# Designing an antibody against an HPr family phosphocarrier protein

The target is an HPr family phosphocarrier protein from Enterobacteriaceae.

Target sequence: MPTQISYTQDIILPNEHGLHARPATALVKLIKTFTSEIMISNLNGSGDNVNGRSMMKVVALGVKKGHCMRFTATGEDAQQAIETIAKEIENGLGE

Starting antibody Fv, numbered sequentially along each chain: VH: EVQLQQSGAELVKPGASVKLSCTASGFDTDVRFMHWVKQRPEQGLEWIGRILLEGGDIKYDPKFQGKATITADTSSNSAYLQLSSLTSEDTAVYYCSRTGITLYLKYWGQGTLVTVSA VL: DIQMTQSPSSLSASLGGKVTITCKASQDVHYNLAWYQHKPGKGPRLLIHYASKLQPGIPSRFSGSGSGRDYSFSISNLEPEDIATYYCLQYYYGYTFGGGTKLEIK

Co-folded model of the target and the binder:
């Protein structure tokens, strides 16, 4: 099948101190449980898409409280990935 | 659950201004976007704009630039919609709405009727 | 600037029947489309988000589907309380409502 399923969802970061190393680790760890490719951009920053599996690149997005992240997931579990990521961000990524 | 309570109906004259309020209560995220939506009689819904209560990041639909002014009071979990230079076209029900961390408009107030009449 | 074309503008159907409403976006909205029920004197009620995700507490006879620019909303087993106006909302490029569909049950 040549068609890839791609899901894009915008998610607001609620964390008081932004997406620093601790919540970023939780996010990257969660992303690694899915087979889909997951790209992240900060719509309040440069907007550059980064690989969600790269801890360094995710932290470098500079996501702060109230920033809008755009998640694009491509693959067979892409919808489940987006839904799970949104739930875990809503719960504060361990904080 | 977030609940949104809006101020009461307004009867105002053309050329005047009016300020509507919307107050949120209940459990909620620490990121509080409040939106305003207009519905003219027998017509559809129009998004006016929104404000982030923390820090005042404001966006408007271009159609409402100069007509609408959105403000907030973070300590009271409230947002306000001011409409200026009122005309009959401003007669409508105005709704406030709030998102969660995803951007669809999830919670809605009961609406405030504004009637502009000479 | 994104336009949402909602069809039809009005519908009449029988109790127990099925209706389908469509929304077409001028650009791909990547499933970022919600459906609302609106009754006079009340605030709009969110039924569906992300094209097909049913809100908790909303009956399964409501459904949504679609992708890209083309989205559909259906109500099966119509009940008297379904008399309302229905709106789509795209939330990918700011916020744009469809023109609405007034549903009557005969």
């Amino acid at each position: 099948m040549p068609t890839q399923i791609s899901y894009t969802q915008d998610i607001i970061l609620p964390n008081e101190h932004g997406l620093h190393a601790r919540p970023a680790t939780a996010l990257v760890k969660l992303i690694k449980t899915f087979t889909s490719e997951i790209m992240i951009s900060n719509l309040n920053g440069s907007g550059d898409n980064v690989n969600g599996r790269s801890m360094m690149k995710v932290v470098a997005l500079g996501v702060k409280k109230g920033h809008c992240m755009r998640f694009t997931a491509t693959g067979e579990d892409a919808q489940q990935a987006i839904e799970t990521i949104a739930k875990e961000i809503e719960n504060g990524l361990g904080e | 659950e977030v609940q949104l309570q809006q101020s009461g109906a307004e009867l105002v004259k053309p050329g005047a201004s009016v300020k509507l309020s919307c107050t949120a209560s209940g459990f909620d995220t620490d990121v509080r976007f409040m939106h305003w939506v207009k519905q003219r009689p027998e017509q559809g819904l129009e998004w006016i704009g929104r404000i982030l209560l923390e820090g005042g990041d404001i966006k408007y639909d271009p159609k409402f630039q100069g007509k609408a002014t959105i403000t907030a009071d973070t300590s009271s979990n409230s947002a306000y919609l001011q409409l200026s230079s009122l005309t009959s076209e401003d007669t409508a029900v105005y709704y406030c709405s709030r998102t969660g961390i995803t951007l669809y408009l999830k919670y809605w107030g009961q609406g405030t009727l504004v009637t502009v009449s000479a | 600037d994104i336009q949402m074309t909602q069809s039809p503008s009005s519908l009449s159907a029988s109790l127990g029947g099925k209706v389908t409403i469509t929304c077409k976006a001028s650009q791909d909205v990547h499933y970022n489309l919600a459906w609302y029920q609106h009754k006079p004197g009340k605030g709009p009620r969110l039924l569906i988000h992300y094209a097909s995700k049913l809100q908790p507490g909303i009956p399964s006879r409501f459904s949504g589907s679609g992708s890209g620019r083309d989205y559909s909303f259906s109500i099966s087993n119509l009940e008297p309380e379904d008399i309302a106006t229905y709106y789509c909302l795209q939330y990918y490029y700011g916020y744009t409502f469809g023109g609405g569909t007034k549903l009557e049950i005969k």

All structures and binding outcomes here are predicted, not measured.

## The loops along the target's strands

Heavy L103, in CDR-H3, rests against target strand residues D10, I12 and C68. What does the aromatic substitution L103F do?

Result: It is predicted to be severely damaging. The mutant has no reliable pose, perhaps because the rigid ring cannot fit where leucine sits.

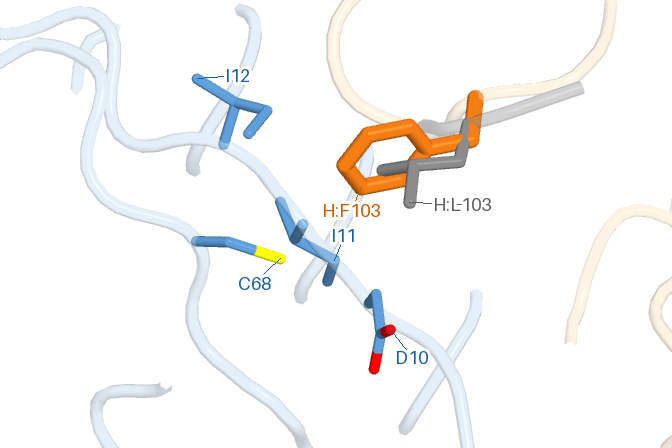
Heavy L103F near target D10, I11, I12 and C68, with the old side chain gray, the new one orange and the target blue. In every panel, a dashed line is a polar contact in that particular model; the text goes by what most predictions agree on, which may be fewer bonds.

Light Y31, in CDR-L1, lies against target Y7. How does Y31I compare?

Result: The modelled interaction gets weaker. Isoleucine still touches Y7, but light Y50 loses its packing against target T8, so the branched side chain may unsettle its neighbours.

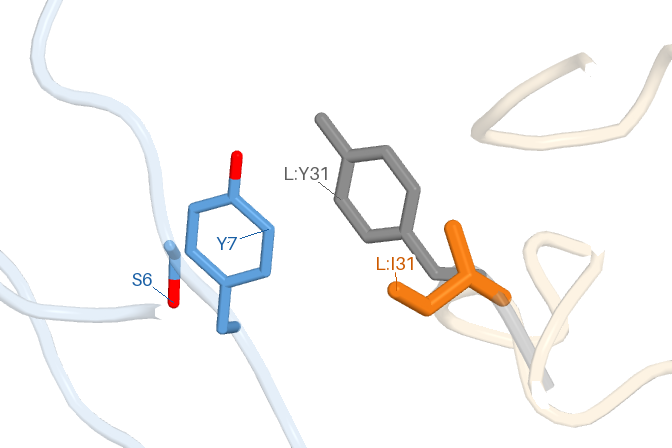
Light Y31I beside target S6 and Y7.

What happens when heavy L103G removes that leucine's side chain?

Result: The mutant is far inferior by the score and finds no dependable placement. Glycine probably leaves a gap over target D10, I12 and C68, and may loosen the loop.

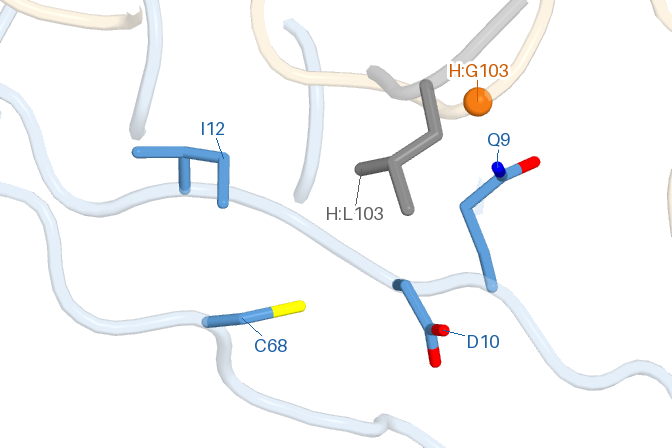
Heavy L103G with target Q9, D10, I12 and C68.

Heavy V31, in CDR-H1, nestles against target I12, P14, K65 and G66. What follows from V31R?

Result: The modelled interaction gets much weaker, and the pose becomes uncertain. A long, positive side chain plausibly suits neither the close nonpolar contacts nor the charge of K65.

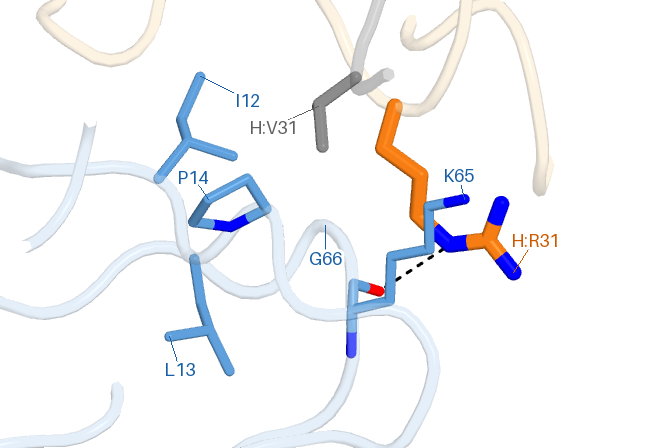
Heavy V31R with target I12, L13, P14, K65 and G66.

Light Y92, in CDR-L3, touches target T8 and R70 and hydrogen bonds to R70. How does Y92E fare?

Result: It is predicted to be highly damaging, leaving no trustworthy pose. Glutamate could in principle pair with R70, but apparently cannot replace tyrosine's broad surface and hydrogen bond.

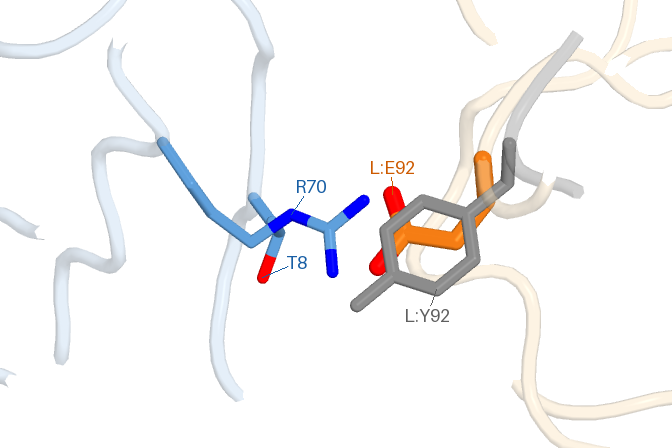
Light Y92E next to target T8 and R70.

What does heavy L103P do to the running best, still the starting design?

Result: This mutant is inferior by the score. Proline keeps the contact with target D10 but loses I12 and C68. Heavy V31 also parts from target K65, and heavy I101 stops packing on I12, suggesting that the constrained backbone disturbs the wider fit.

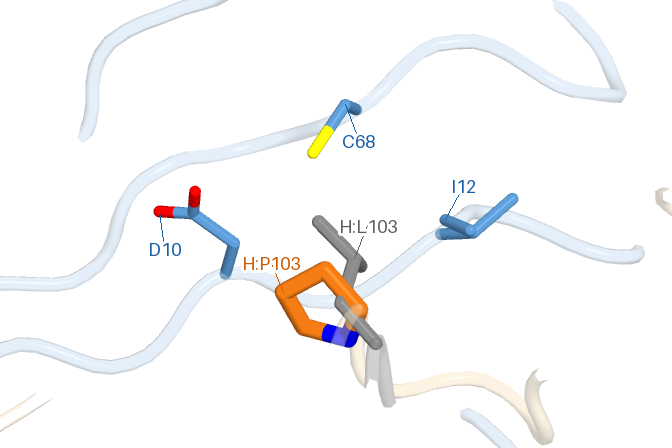
Heavy L103P with target D10, I12 and C68.

Light Y50, in CDR-L2, covers target Y7, T8 and Q9 and hydrogen bonds to the T8 backbone. What is the effect of Y50N?

Result: It is predicted to be tolerated, with essentially no change. Asparagine trades those contacts for a hydrogen bond to Q9, which may compensate. The running best keeps tyrosine.

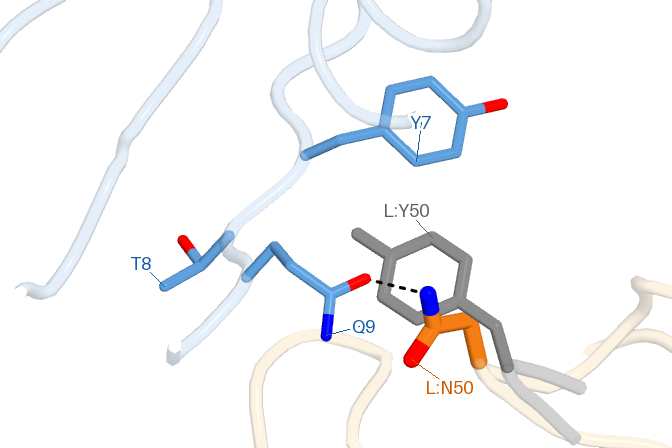
Light Y50N beside target Y7, T8 and Q9.

## Heavy position 102 and light position 31

Heavy T102, in CDR-H3, sits against target Q9. What comes of T102R?

Result: The modelled interaction gets stronger, and this mutant becomes the running best. Arginine hydrogen bonds to Q9 and forms salt bridges with E83 and E90 on the target's helix. Its reach and positive charge likely outweigh the accompanying loss of the bridge from light K53 to E83.

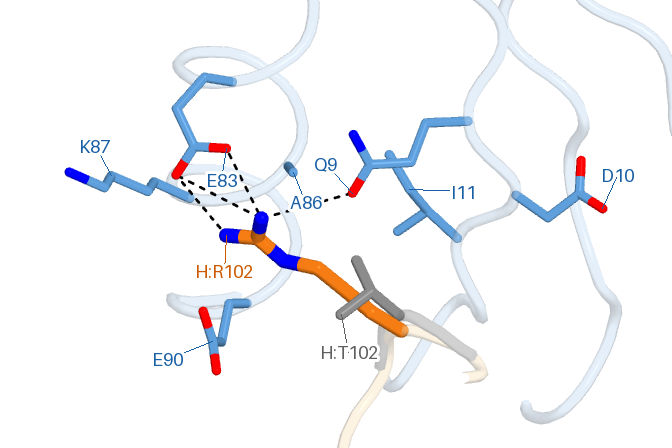
Heavy T102R with target Q9, E83, E90 and neighbouring residues.

With heavy R102 in place, how does light Y31E perform?

Result: It is about level by the score and is not kept. Glutamate gives up target Y7 and only grazes S6. Light Y50 now packs against Y7 and light K53 regains its bridge to E83, while heavy R102 loses its bridge to E90. These shifts may cancel out.

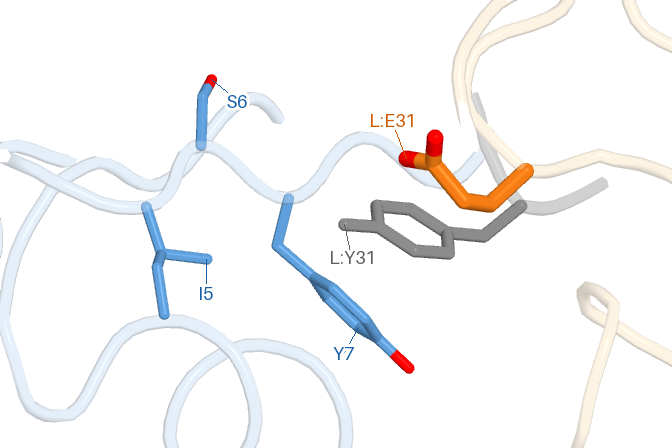
Light Y31E near target I5, S6 and Y7.

What about light Y31F, which removes only the hydroxyl?

Result: It is predicted to be advantageous and joins heavy T102R in the running best. The ring stays against target Y7, heavy R102 gains contact with target A86, and heavy L103 loses C68. The hydroxyl seems dispensable, though these contacts do not clearly explain the gain.

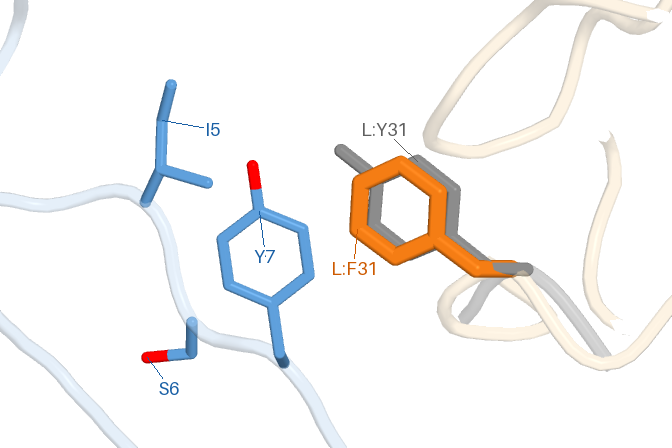
Light Y31F near target I5, S6 and Y7.

## The heavy chain around target I12 and the helix

Heavy I101, in CDR-H3, touches target I11, I12, I89 and E90 and shares a backbone hydrogen bond with I12. What changes with I101L?

Result: The mutant is superior by the score and becomes the running best. Leucine keeps the hydrogen bond and the packing on I12 and E90, exchanging I11 and I89 for P14. Heavy D30 gains a salt bridge to target K65, and heavy R102 settles against I11 and E90. Heavy V31 releases P14, and R102 leaves A86. Moving the branch point outward may let both loops seat better.

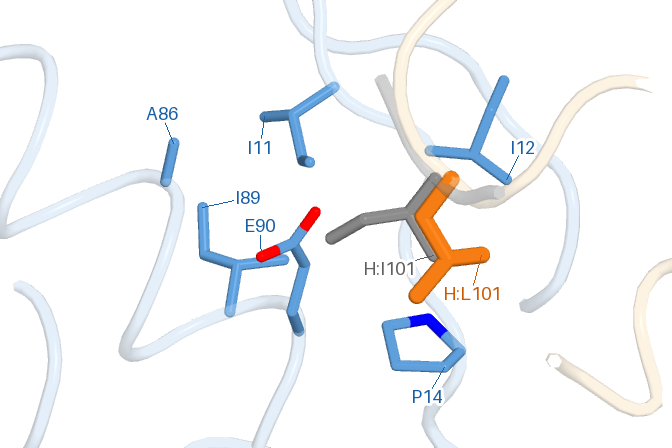
Heavy I101L with target I11, I12, P14, A86, I89 and E90.

How does the unbranched alternative, heavy L101M, compare?

Result: The modelled interaction gets weaker, so leucine stays. Methionine makes the same backbone bond and also touches target I12, P14 and E90. The contacts therefore offer no explanation, though its greater flexibility could be a cost.

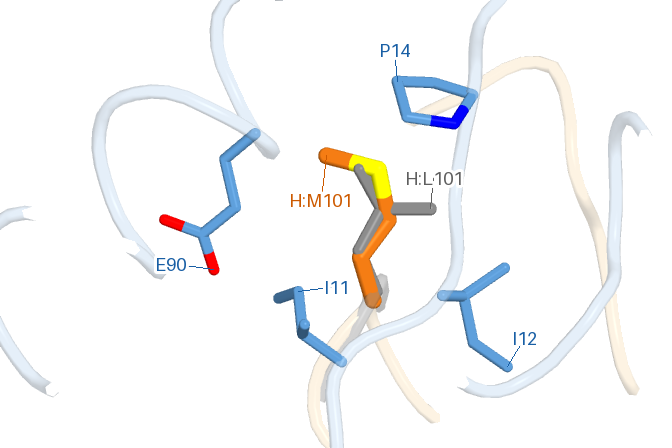
Heavy L101M with target I11, I12, P14 and E90.

Heavy R102 now lies against target I11 and E90 and pairs with E83 and E90. What does R102H do?

Result: It is predicted to be damaging. Histidine hydrogen bonds to Q9 and E90 and still packs against E90, but the salt bridges and the I11 contact disappear. Shorter and mostly neutral, it probably suits this acidic patch less well.

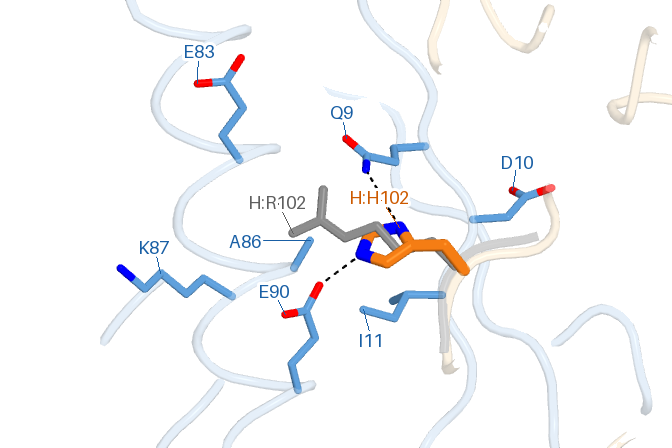
Heavy R102H with target Q9, I11, E83, E90 and neighbouring residues.

Heavy F33, in CDR-H1, leans on target I12. What does adding a hydroxyl through F33Y do?

Result: The modelled interaction stays about the same, and phenylalanine is retained. Tyrosine keeps the I12 contact and adds a hydrogen bond to the target G66 backbone, which may only repay the cost of shedding water.

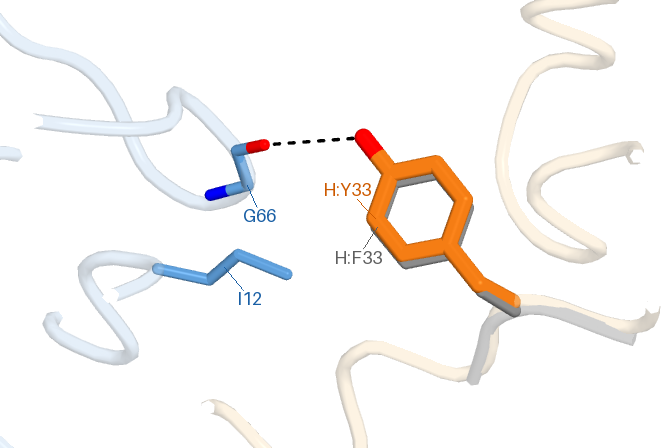
Heavy F33Y beside target I12 and G66.

Heavy V31 still touches target I12, K65 and G66. How does the smaller V31A fare?

Result: The mutant is inferior by the score and is set aside. Alanine makes no lasting contact. Heavy D30 moves away from like-charged target E16 but loses its bridge to K65, which pairs with heavy E54 instead, and heavy R102 loses I11. Valine's bulk probably helps hold this loop in position.

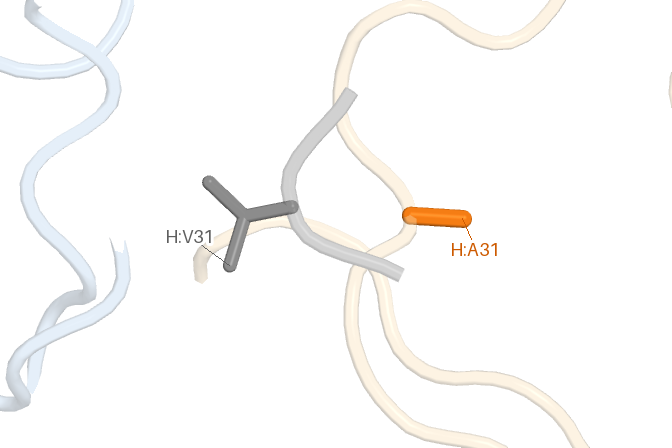
Heavy V31A, with the old binder overlaid on the new pose and no target residue near enough to be drawn.

## What the target wants

The best design carries heavy I101L + heavy T102R + light Y31F. It is far superior to the start by the score, and its predicted interface is confident.

Final sequence: VH: EVQLQQSGAELVKPGASVKLSCTASGFDTDVRFMHWVKQRPEQGLEWIGRILLEGGDIKYDPKFQGKATITADTSSNSAYLQLSSLTSEDTAVYYCSRTGLRLYLKYWGQGTLVTVSA VL: DIQMTQSPSSLSASLGGKVTITCKASQDVHFNLAWYQHKPGKGPRLLIHYASKLQPGIPSRFSGSGSGRDYSFSISNLEPEDIATYYCLQYYYGYTFGGGTKLEIK

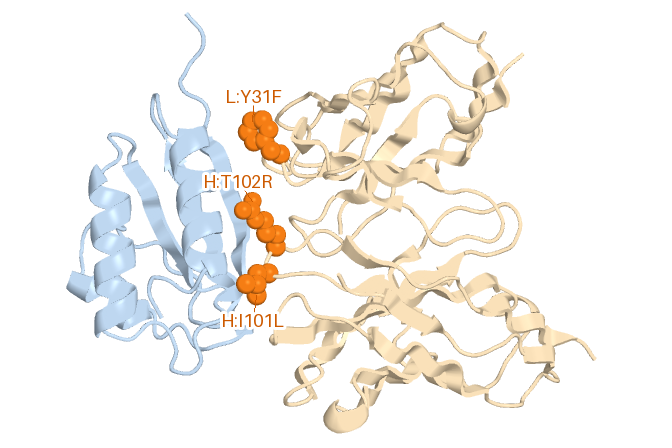
The final complex, with the target pale blue, the binder pale orange and the changed side chains as orange spheres.

The predictions favor closely fitted nonpolar side chains around target I12: valine at heavy 31, leucine at heavy 101 and 103, and phenylalanine or tyrosine at heavy 33. Heavy 101 also anchors its backbone to I12. Beside this cluster, they favor a long, positive arginine at heavy 102 to reach target E83 and E90.

On the light chain, they favor tyrosine at 92 against target T8 and R70, and phenylalanine at 31 against Y7, although glutamate there does about as well as tyrosine. Light 50 accepts tyrosine or asparagine. Light H30 and N32 contact target T8, light K53 pairs with E83, and heavy D30 pairs with K65, but none of these positions is varied.

The predictions argue most strongly against phenylalanine or glycine at heavy 103, arginine at heavy 31 and glutamate at light 92. They also disfavor proline at heavy 103, alanine at heavy 31, methionine at heavy 101, histidine at heavy 102 and isoleucine at light 31.